# Antibody mutations and their predicted effects on binding

The target, a protein annotated as "RNA signal recognition particle 4.5S RNA": MAYVDGFVLPVPKKNLDAYKRMARKAGKVWMEHGALDFKECAGDDLNIPGMLSFPKAMKLKPGETVLFSWITYKSRAHRDKVNKKVMADPRLSEGPNAMPFDPKRMMYGGFKTLVDLNPTRTK

The starting antibody Fv: VH: EVQLVQSGAEVKKPGESLKISCKGSGYTFIMYRIGWVRQMPGKGLEWMGIIDLFFNVIRYSPSFQGQVTISADKSITTAYLQWSSLKASDTAMYYCARYFGLFSDSRQYWGQGTLVTVSS VL: DIVMTQTPLSSPVTLGQPASISCRSSQSLVGKDDNNYLSWLQQRPGQPPRLLIYKASNRASGVPDRFSGSGAGTDFTLKISRVEAEDVGVYYCMQTVEGSRTFGGGTKVEIK

The predicted pose of the binder on its target:
């Protein structure tokens, strides 16, 4: 059964280019080690009246945006194997001296797929 | 300031269990790895293993695989080293160290050490 | 397992004179990214280890420039250009090329 790692985090807009460069490098490493998909998405239409919003839930500061990201795997076991290989990859062993975001404000977790209605190869 | 504060010295008998701790502060705990190193009396350093706190991935030295358990509690920013049944040969100083990278580490910091004495 | 061999075991040095410590590995320490994954640590008497050099030649933050690392592949050297009293202690090389770590046996530097 497919498995997903999900991330939600605030990123200062001024740091978005640095974030994108870091995420691209990390994403290539994940994909090389067998992840099925790797997405980094910046918030765009997040303020829906009458609903709890990503900006409010994340306590977004002026000049920040929300990143919504995920990595898809074949199973929980596959995810654990991929992450073990990624952790051991020397290309990711030296991070920047300053992260382009505050890791304490990042939400992260693993999710089981409950419903998959369109696993098509033709679309 | 980055600090790694280890639990106090332990005096134990063979066959007893033990869990020693390493509490990190002054940095974002889950973004770094914690490794454990043994130093037997009058001897050099021996790498025991390392835990990646973000992905919950543990790597053990072959010499220590199955001999100890490495774990962490992220909510209190603490890593652990645990024995189910101590031996006299486990008498040593045990250090924790913070690493950013598994392979290379420009930003490593060390705890003060925990002396474990196992004698009958 | 990668075996790390240090020489000499002891290096008594006159204050202000240079010291040189050798580390040899049983296998190449060159990683997939062509870096040499060799570190040098200092352990002063009664203290935990401290990082001096990483990736063979890079000084860690706060390490004086009298410490320098060199070498590649399987042969590495730590040099102290002018030994000071505070440099007394045991020096360890450490490999990290396979995601595990192996230490050399240590070299004691002392003032004679």
């Amino acid at each position: 059964m497919a498995y997903v790692d999900g991330f939600v985090l605030p990123v200062p807009k001024k740091n978005l280019d640095a974030y994108k460069r870091m995420a691209r490098k990390a994403g290539k490493v994940w994909m090389e080690h067998g992840a099925l998909d790797f997405k980094e998405c910046a918030g765009d239409d997040l303020n829906i009246p009458g609903m709890l919003s990503f900006p409010k839930a994340m306590k977004l500061k002026p000049g920040e945006t929300v990143l919504f990201s995920w990595i898809t795997y074949k199973s929980r076991a596959h995810r654990d194997k991929v992450n073990k290989k990624v952790m051991a990859d020397p290309r990711l062993s030296e991070g920047p001296n300053a992260m382009p975001f505050d890791p304490k404000r990042m939400m992260y977790g693993g999710f089981k797929t409950l419903v998959d209605l369109n696993p098509t190869r033709t679309k | 300031e980055v600090q790694l504060v280890q639990s106090g010295a332990e005096v134990k008998k063979p066959g007893e269990s033990l869990k020693i701790s390493c509490k990190g502060s002054g940095y974002t705990f889950i973004m770094y790895r914690i490794g454990w190193v043994r130093q037997m009396p009058g001897k050099g350093l021996e790498w025991m293993g390392i835990i990646d706190l973000f992905f919950n991935v543990i790597r053990y030295s072959p010499s220590f695989q199955g001999q100890v358990t490495i774990s962490a509690d992220k909510s209190i920013t603490t890593a652990y080293l645990q024995w189910s049944s101590l031996k006299a040969s486990d008498t040593a100083m045990y250090y924790c160290a913070r690493y950013f990278g598994l392979f290379s580490d420009s930003r490593q910091y060390w705890g003060q050490g925990t002396l474990v004495t196992v004698s009958s | 397992d990668i075996v790390m061999t240090q020489t000499p075991l002891s290096s008594p040095v006159t204050l202000g004179q240079p010291a040189s410590i050798s580390c040899r590995s049983s296998q190449s320490l060159v990683g997939k990214d062509d870096n040499n994954y060799l570190s040098w640590l200092q352990q002063r008497p009664g203290q935990p280890p401290r990082l001096l050099i990483y990736k063979a030649s890079n000084r860690a933050s706060g390490v004086p420039d009298r410490f320098s690392g060199s070498g590649a592949g399987t042969d590495f050297t730590l040099k102290i250009s002018r030994v000071e009293a505070e440099d007394v202690g045991v020096y360890y090389c450490m490999q990290t090329v396979e995601g595990s770590r192996t230490f050399g046996g240590g070299t004691k530097v002392e003032i004679k």

The site includes the target's helical residues N83, K84, M87 and S93, a loop beginning at E94, and a largely nonpolar patch around F7, P103, M106 and Y108. Antibody residues are marked heavy or light and numbered sequentially along each chain; unmarked residues are the target's.

All structures and outcomes here are computed, not measured. Each design is built on and compared with the template, the best design so far.

## Heavy F54Q

Q: Heavy F54, in CDR-H2, rests against F7, M106 and Y108. What does glutamine do here?

A: It brings a large predicted loss. No reliable pose emerges; this patch probably prefers a nonpolar ring to an amide.

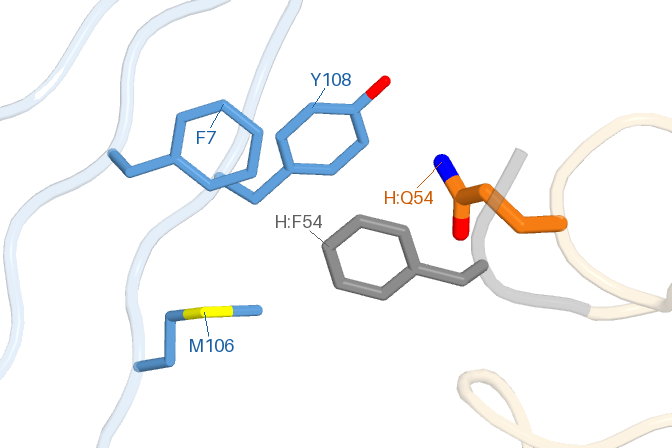
Heavy F54Q, old side chain gray and new orange, with target F7, M106 and Y108 in blue. Only one of the repeated predictions is pictured each time, with dashes for its possible hydrogen bonds; the text follows the consensus of the predictions, so the two can differ.

## Heavy R33Y

Q: Heavy R33, in CDR-H1, lies against M87. How does tyrosine compare?

A: The calculation strongly disfavors it and cannot place the antibody with confidence. Arginine's flexible reach or charge may be needed.

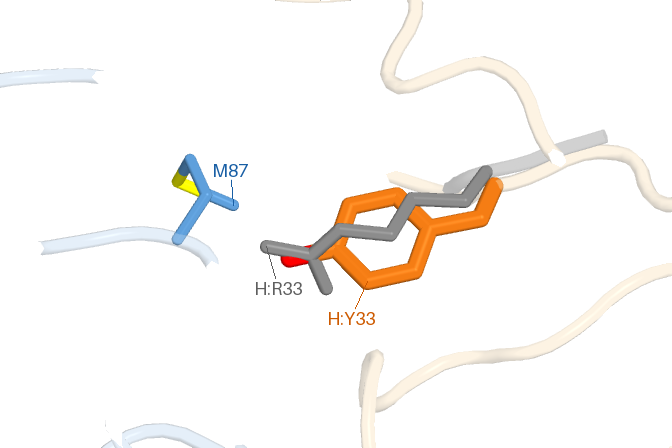
Heavy R33Y beside target M87.

## Heavy R33Y/N56D

Q: Heavy R33 touches M87, while heavy N56 in CDR-H2 has no lasting target contact. What if they become tyrosine and aspartate?

A: Predicted binding is much weaker, and the pose is uncertain. Aspartate evidently fails to offset the tyrosine.

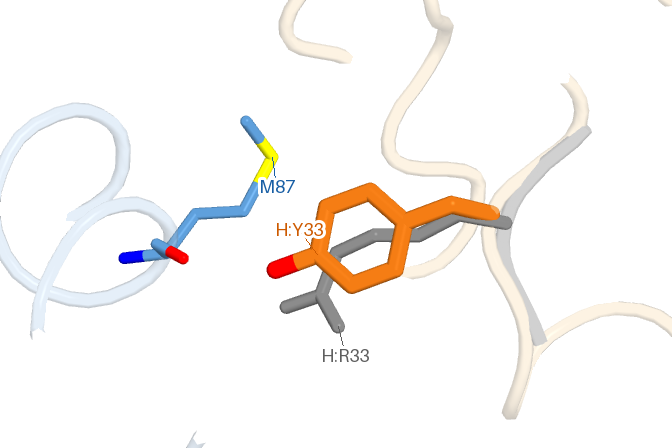
Heavy R33Y, overlaid on the template's pose, with target M87.

## Heavy R33D/G101H

Q: Heavy R33 meets M87, and heavy G101 in CDR-H3 hydrogen-bonds to S93, backbone to backbone. How do aspartate and histidine fare?

A: The pair is predicted to diminish binding greatly, leaving no dependable pose. Charge reversal or crowding at the former glycine could be responsible.

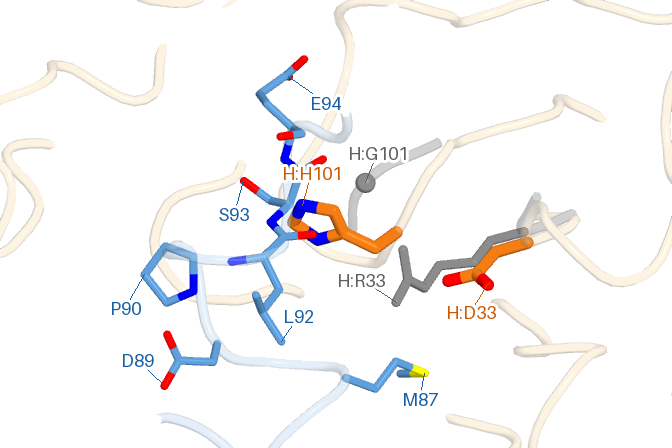
Heavy R33D/G101H on the template's pose, with target M87, S93 and neighbors.

## Light K32E

Q: Light K32, in CDR-L1, only grazes P90. What follows from reversing its charge?

A: A predicted loss follows, with no settled pose. The faint original contact does not explain it.

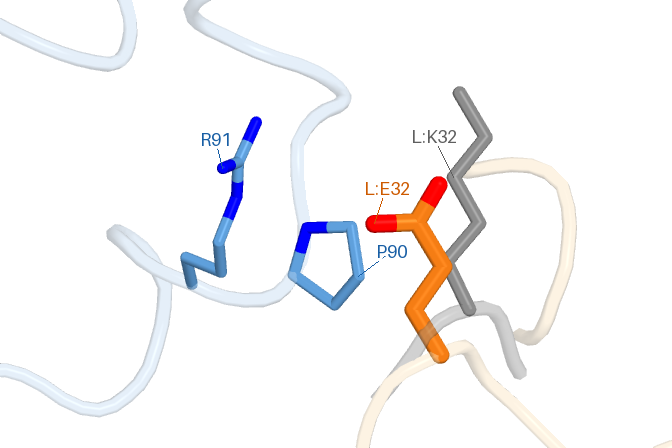
Light K32E near target P90 and R91.

## Heavy M31F/V57I

Q: Heavy M31 in CDR-H1 touches P103, and heavy V57 in CDR-H2 touches K84 and M87. What do phenylalanine and isoleucine bring?

A: The modelled interface improves greatly, and this design becomes the template. Heavy F31 adds contact with K104, and heavy I57 with N83. Heavy L102 gains W30 and L92, though heavy F54 loses F7. The larger nonpolar groups probably fill space better, but neither mutation can be credited alone.

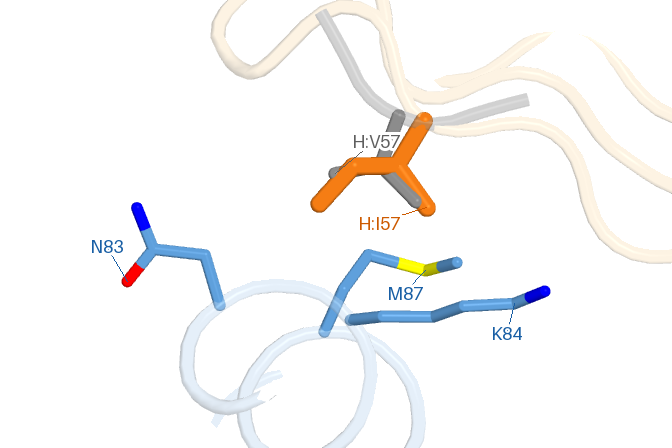
Heavy V57I with target N83, K84 and M87.

## Heavy F54Q/light R101H

Q: Heavy F54 now contacts M106 and Y108, and light R101 in CDR-L3 forms a salt bridge with E94. What happens with glutamine and histidine?

A: Predicted binding is far weaker. Heavy Q54 keeps only Y108, and light H101 scarcely reaches E94. Lost packing and lost charge pairing may both contribute.

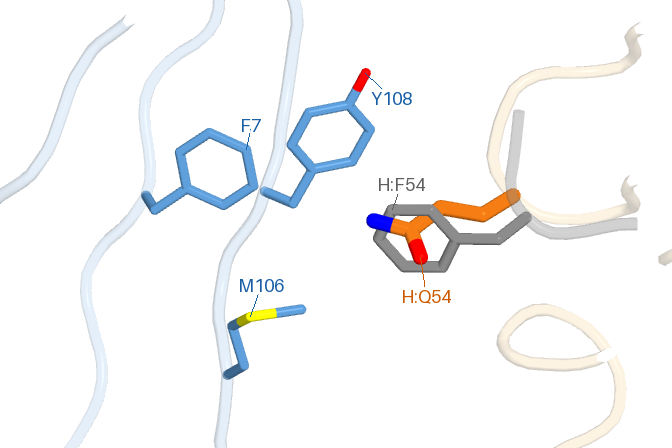
Heavy F54Q with target F7, M106 and Y108.

## Heavy I58M/light D33T

Q: Heavy I58 in CDR-H2 brushes K84, and light D33 in CDR-L1 lies against R91. How do methionine and threonine compare?

A: They give a large predicted loss and no trustworthy pose. Removing a negative charge beside R91 may hurt, but the two effects cannot be separated.

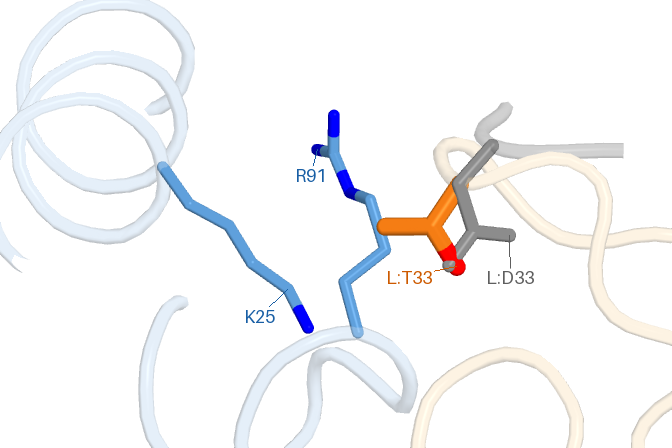
Light D33T, overlaid on the template's pose, with target K25 and R91.

## Heavy I58F

Q: What if heavy I58, only just touching K84, becomes phenylalanine?

A: The modelled interface deteriorates sharply. The ring still only brushes K84, while heavy F31, F100 and F103 lose K104, G95 and P103, respectively. Its bulk may disturb the binding loops indirectly.

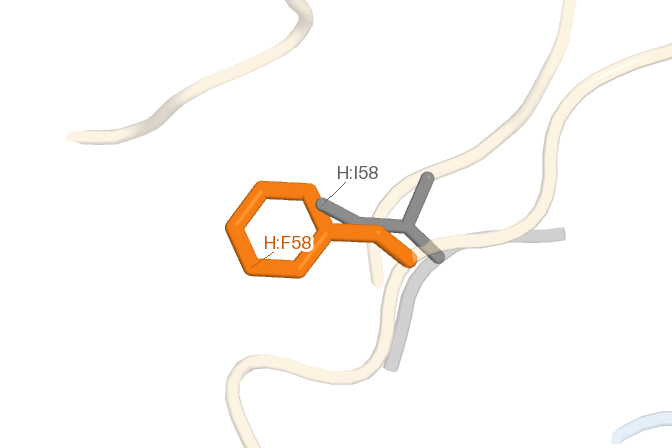
Heavy I58F, with no target residue close enough to draw.

## Light T96A

Q: Light T96, in CDR-L3, sits against E94. What does trimming it to alanine do?

A: The calculation disfavors it. Alanine still touches E94 and heavy F100 gains P96, so the contacts offer no clear reason.

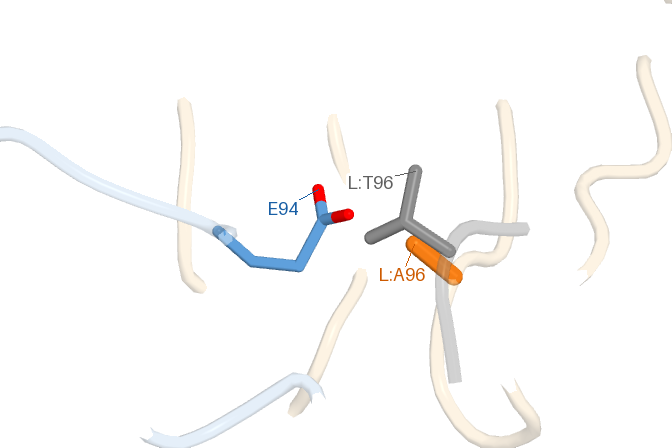
Light T96A beside target E94.

## Heavy R33Y/F100K

Q: Heavy R33 now hydrogen-bonds to S93 and the M87 backbone, and heavy F100 in CDR-H3 covers E94 and G95. How do tyrosine and lysine fare?

A: Together they are predicted to diminish binding greatly, and the pose is unresolved. Tyrosine, already costly alone, is the likelier cause.

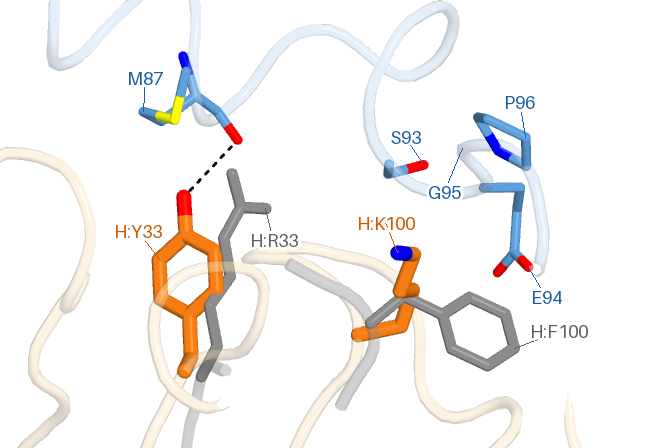
Heavy R33Y/F100K with target M87 and S93 through P96.

## Heavy F100K

Q: What if only heavy F100, against E94 and G95, changes to lysine?

A: This is predicted to boost binding, and it joins heavy M31F/V57I in the template. Lysine contacts S93, E94 and G95, while heavy D105 and S106 engage N97. A flexible, positive side chain plausibly suits the surroundings of acidic E94, although no salt bridge between them is modelled.

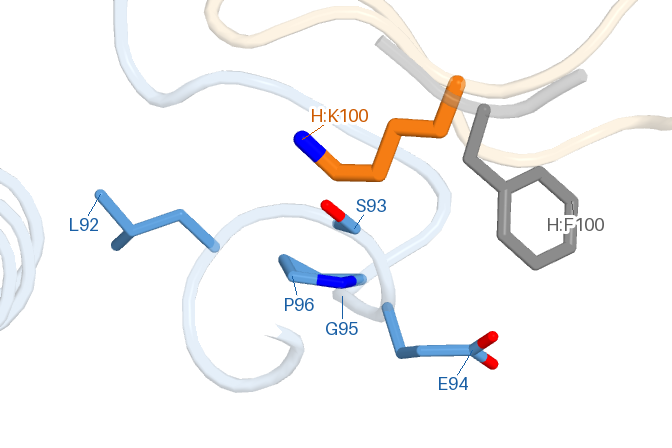
Heavy F100K with target L92 through P96.

## Light T96V

Q: Light T96 now skims P90 and E94. How does valine compare?

A: Predicted binding is about the same, so the template stays. Valine rests on E94, and other contacts come and go. Given the alanine result, a branched shape may matter more than the hydroxyl.

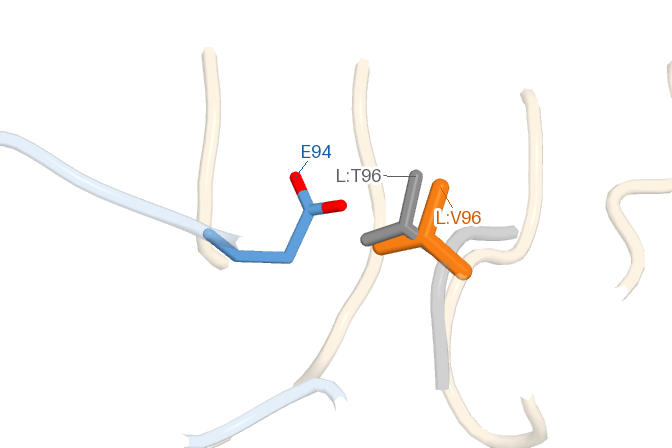
Light T96V beside target E94.

## Heavy S106D

Q: Heavy S106, in CDR-H3, hydrogen-bonds to N97 and the G95 backbone. What does aspartate change?

A: The calculation is essentially indifferent, and serine is kept. Aspartate touches G95 without either bond. New packing elsewhere, including heavy F55 against W30, may compensate.

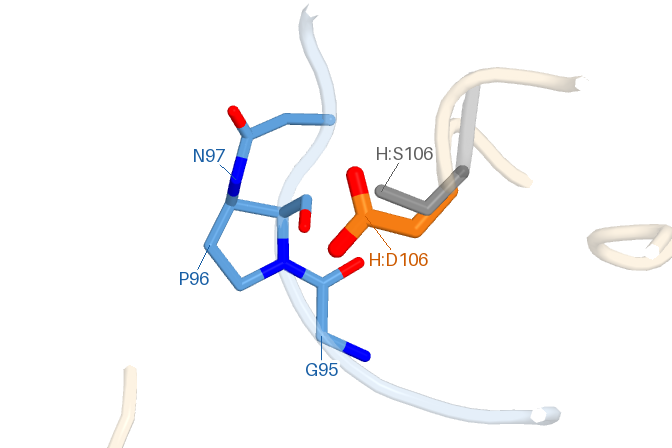
Heavy S106D with target G95, P96 and N97.

## Heavy K100H

Q: Heavy K100 runs along S93, E94 and G95. What happens with histidine?

A: The result is a predicted loss, even though histidine hydrogen-bonds to the S93 and E94 backbone. It no longer touches G95 and, being a mostly uncharged ring, may share phenylalanine's disadvantage here.

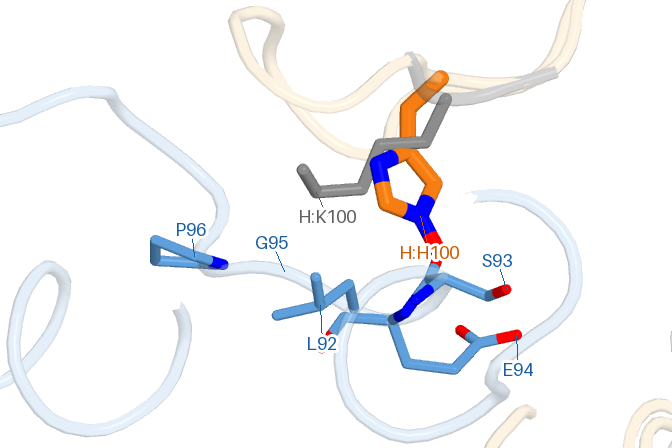
Heavy K100H with target L92 through P96.

## Heavy R33Q/light G99A

Q: Heavy R33 hydrogen-bonds to M87 and S93, and light G99 in CDR-L3 grazes A88. What do glutamine and alanine do?

A: The modelled interface deteriorates greatly. Light A99 settles against A88, but heavy Q33 holds no consistent contact. Losing arginine's hydrogen bonds is the likely cause, though neither mutation is tested alone.

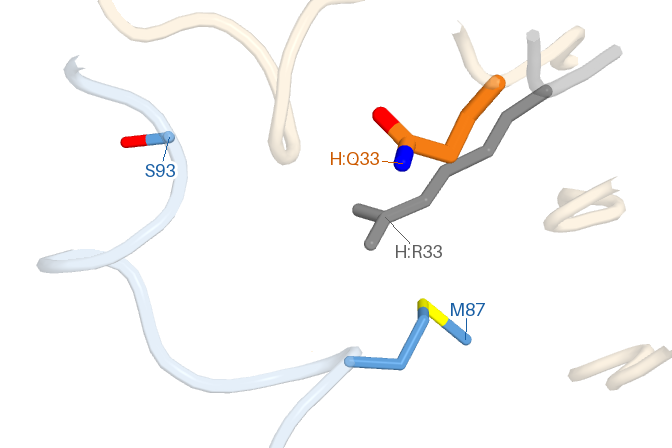
Heavy R33Q with target M87 and S93.

## Heavy M31F/V57I/F100K

The best design overall, with far stronger predicted binding than the start: VH: EVQLVQSGAEVKKPGESLKISCKGSGYTFIFYRIGWVRQMPGKGLEWMGIIDLFFNIIRYSPSFQGQVTISADKSITTAYLQWSSLKASDTAMYYCARYKGLFSDSRQYWGQGTLVTVSS VL: DIVMTQTPLSSPVTLGQPASISCRSSQSLVGKDDNNYLSWLQQRPGQPPRLLIYKASNRASGVPDRFSGSGAGTDFTLKISRVEAEDVGVYYCMQTVEGSRTFGGGTKVEIK

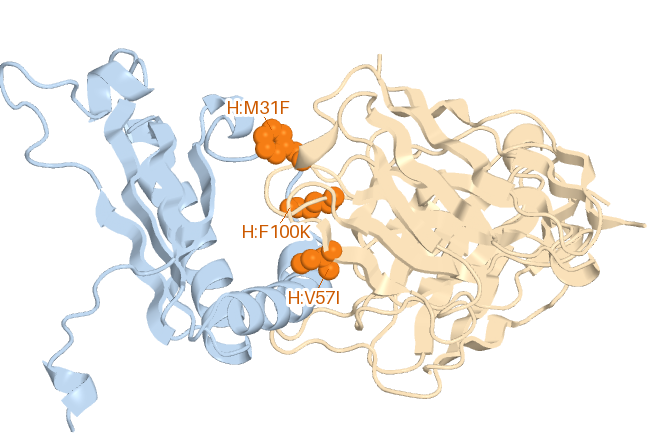
The final complex, target pale blue and antibody pale orange, with side chains that differ from the start as orange spheres.

## What this target wants

The predictions favor aromatic rings on the nonpolar patch: heavy F31 against P103 and K104, heavy F54 and F55 against Y108, and heavy F103 among F7, F101, P103 and M106. Along the helix, they favor nonpolar heavy I57, tested only together with heavy F31, and arginine at heavy 33, which hydrogen-bonds to M87 and S93. Beside E94, flexible, positive lysine at heavy 100 is preferred to either ring tried.

On the light chain, the calculations support a branched residue at 96 and lysine at 32, which pairs with target E32 in the final model. They argue against replacing heavy R33, putting polar glutamine at heavy 54, or placing a bulky ring at heavy 58, even though that position hardly meets the target.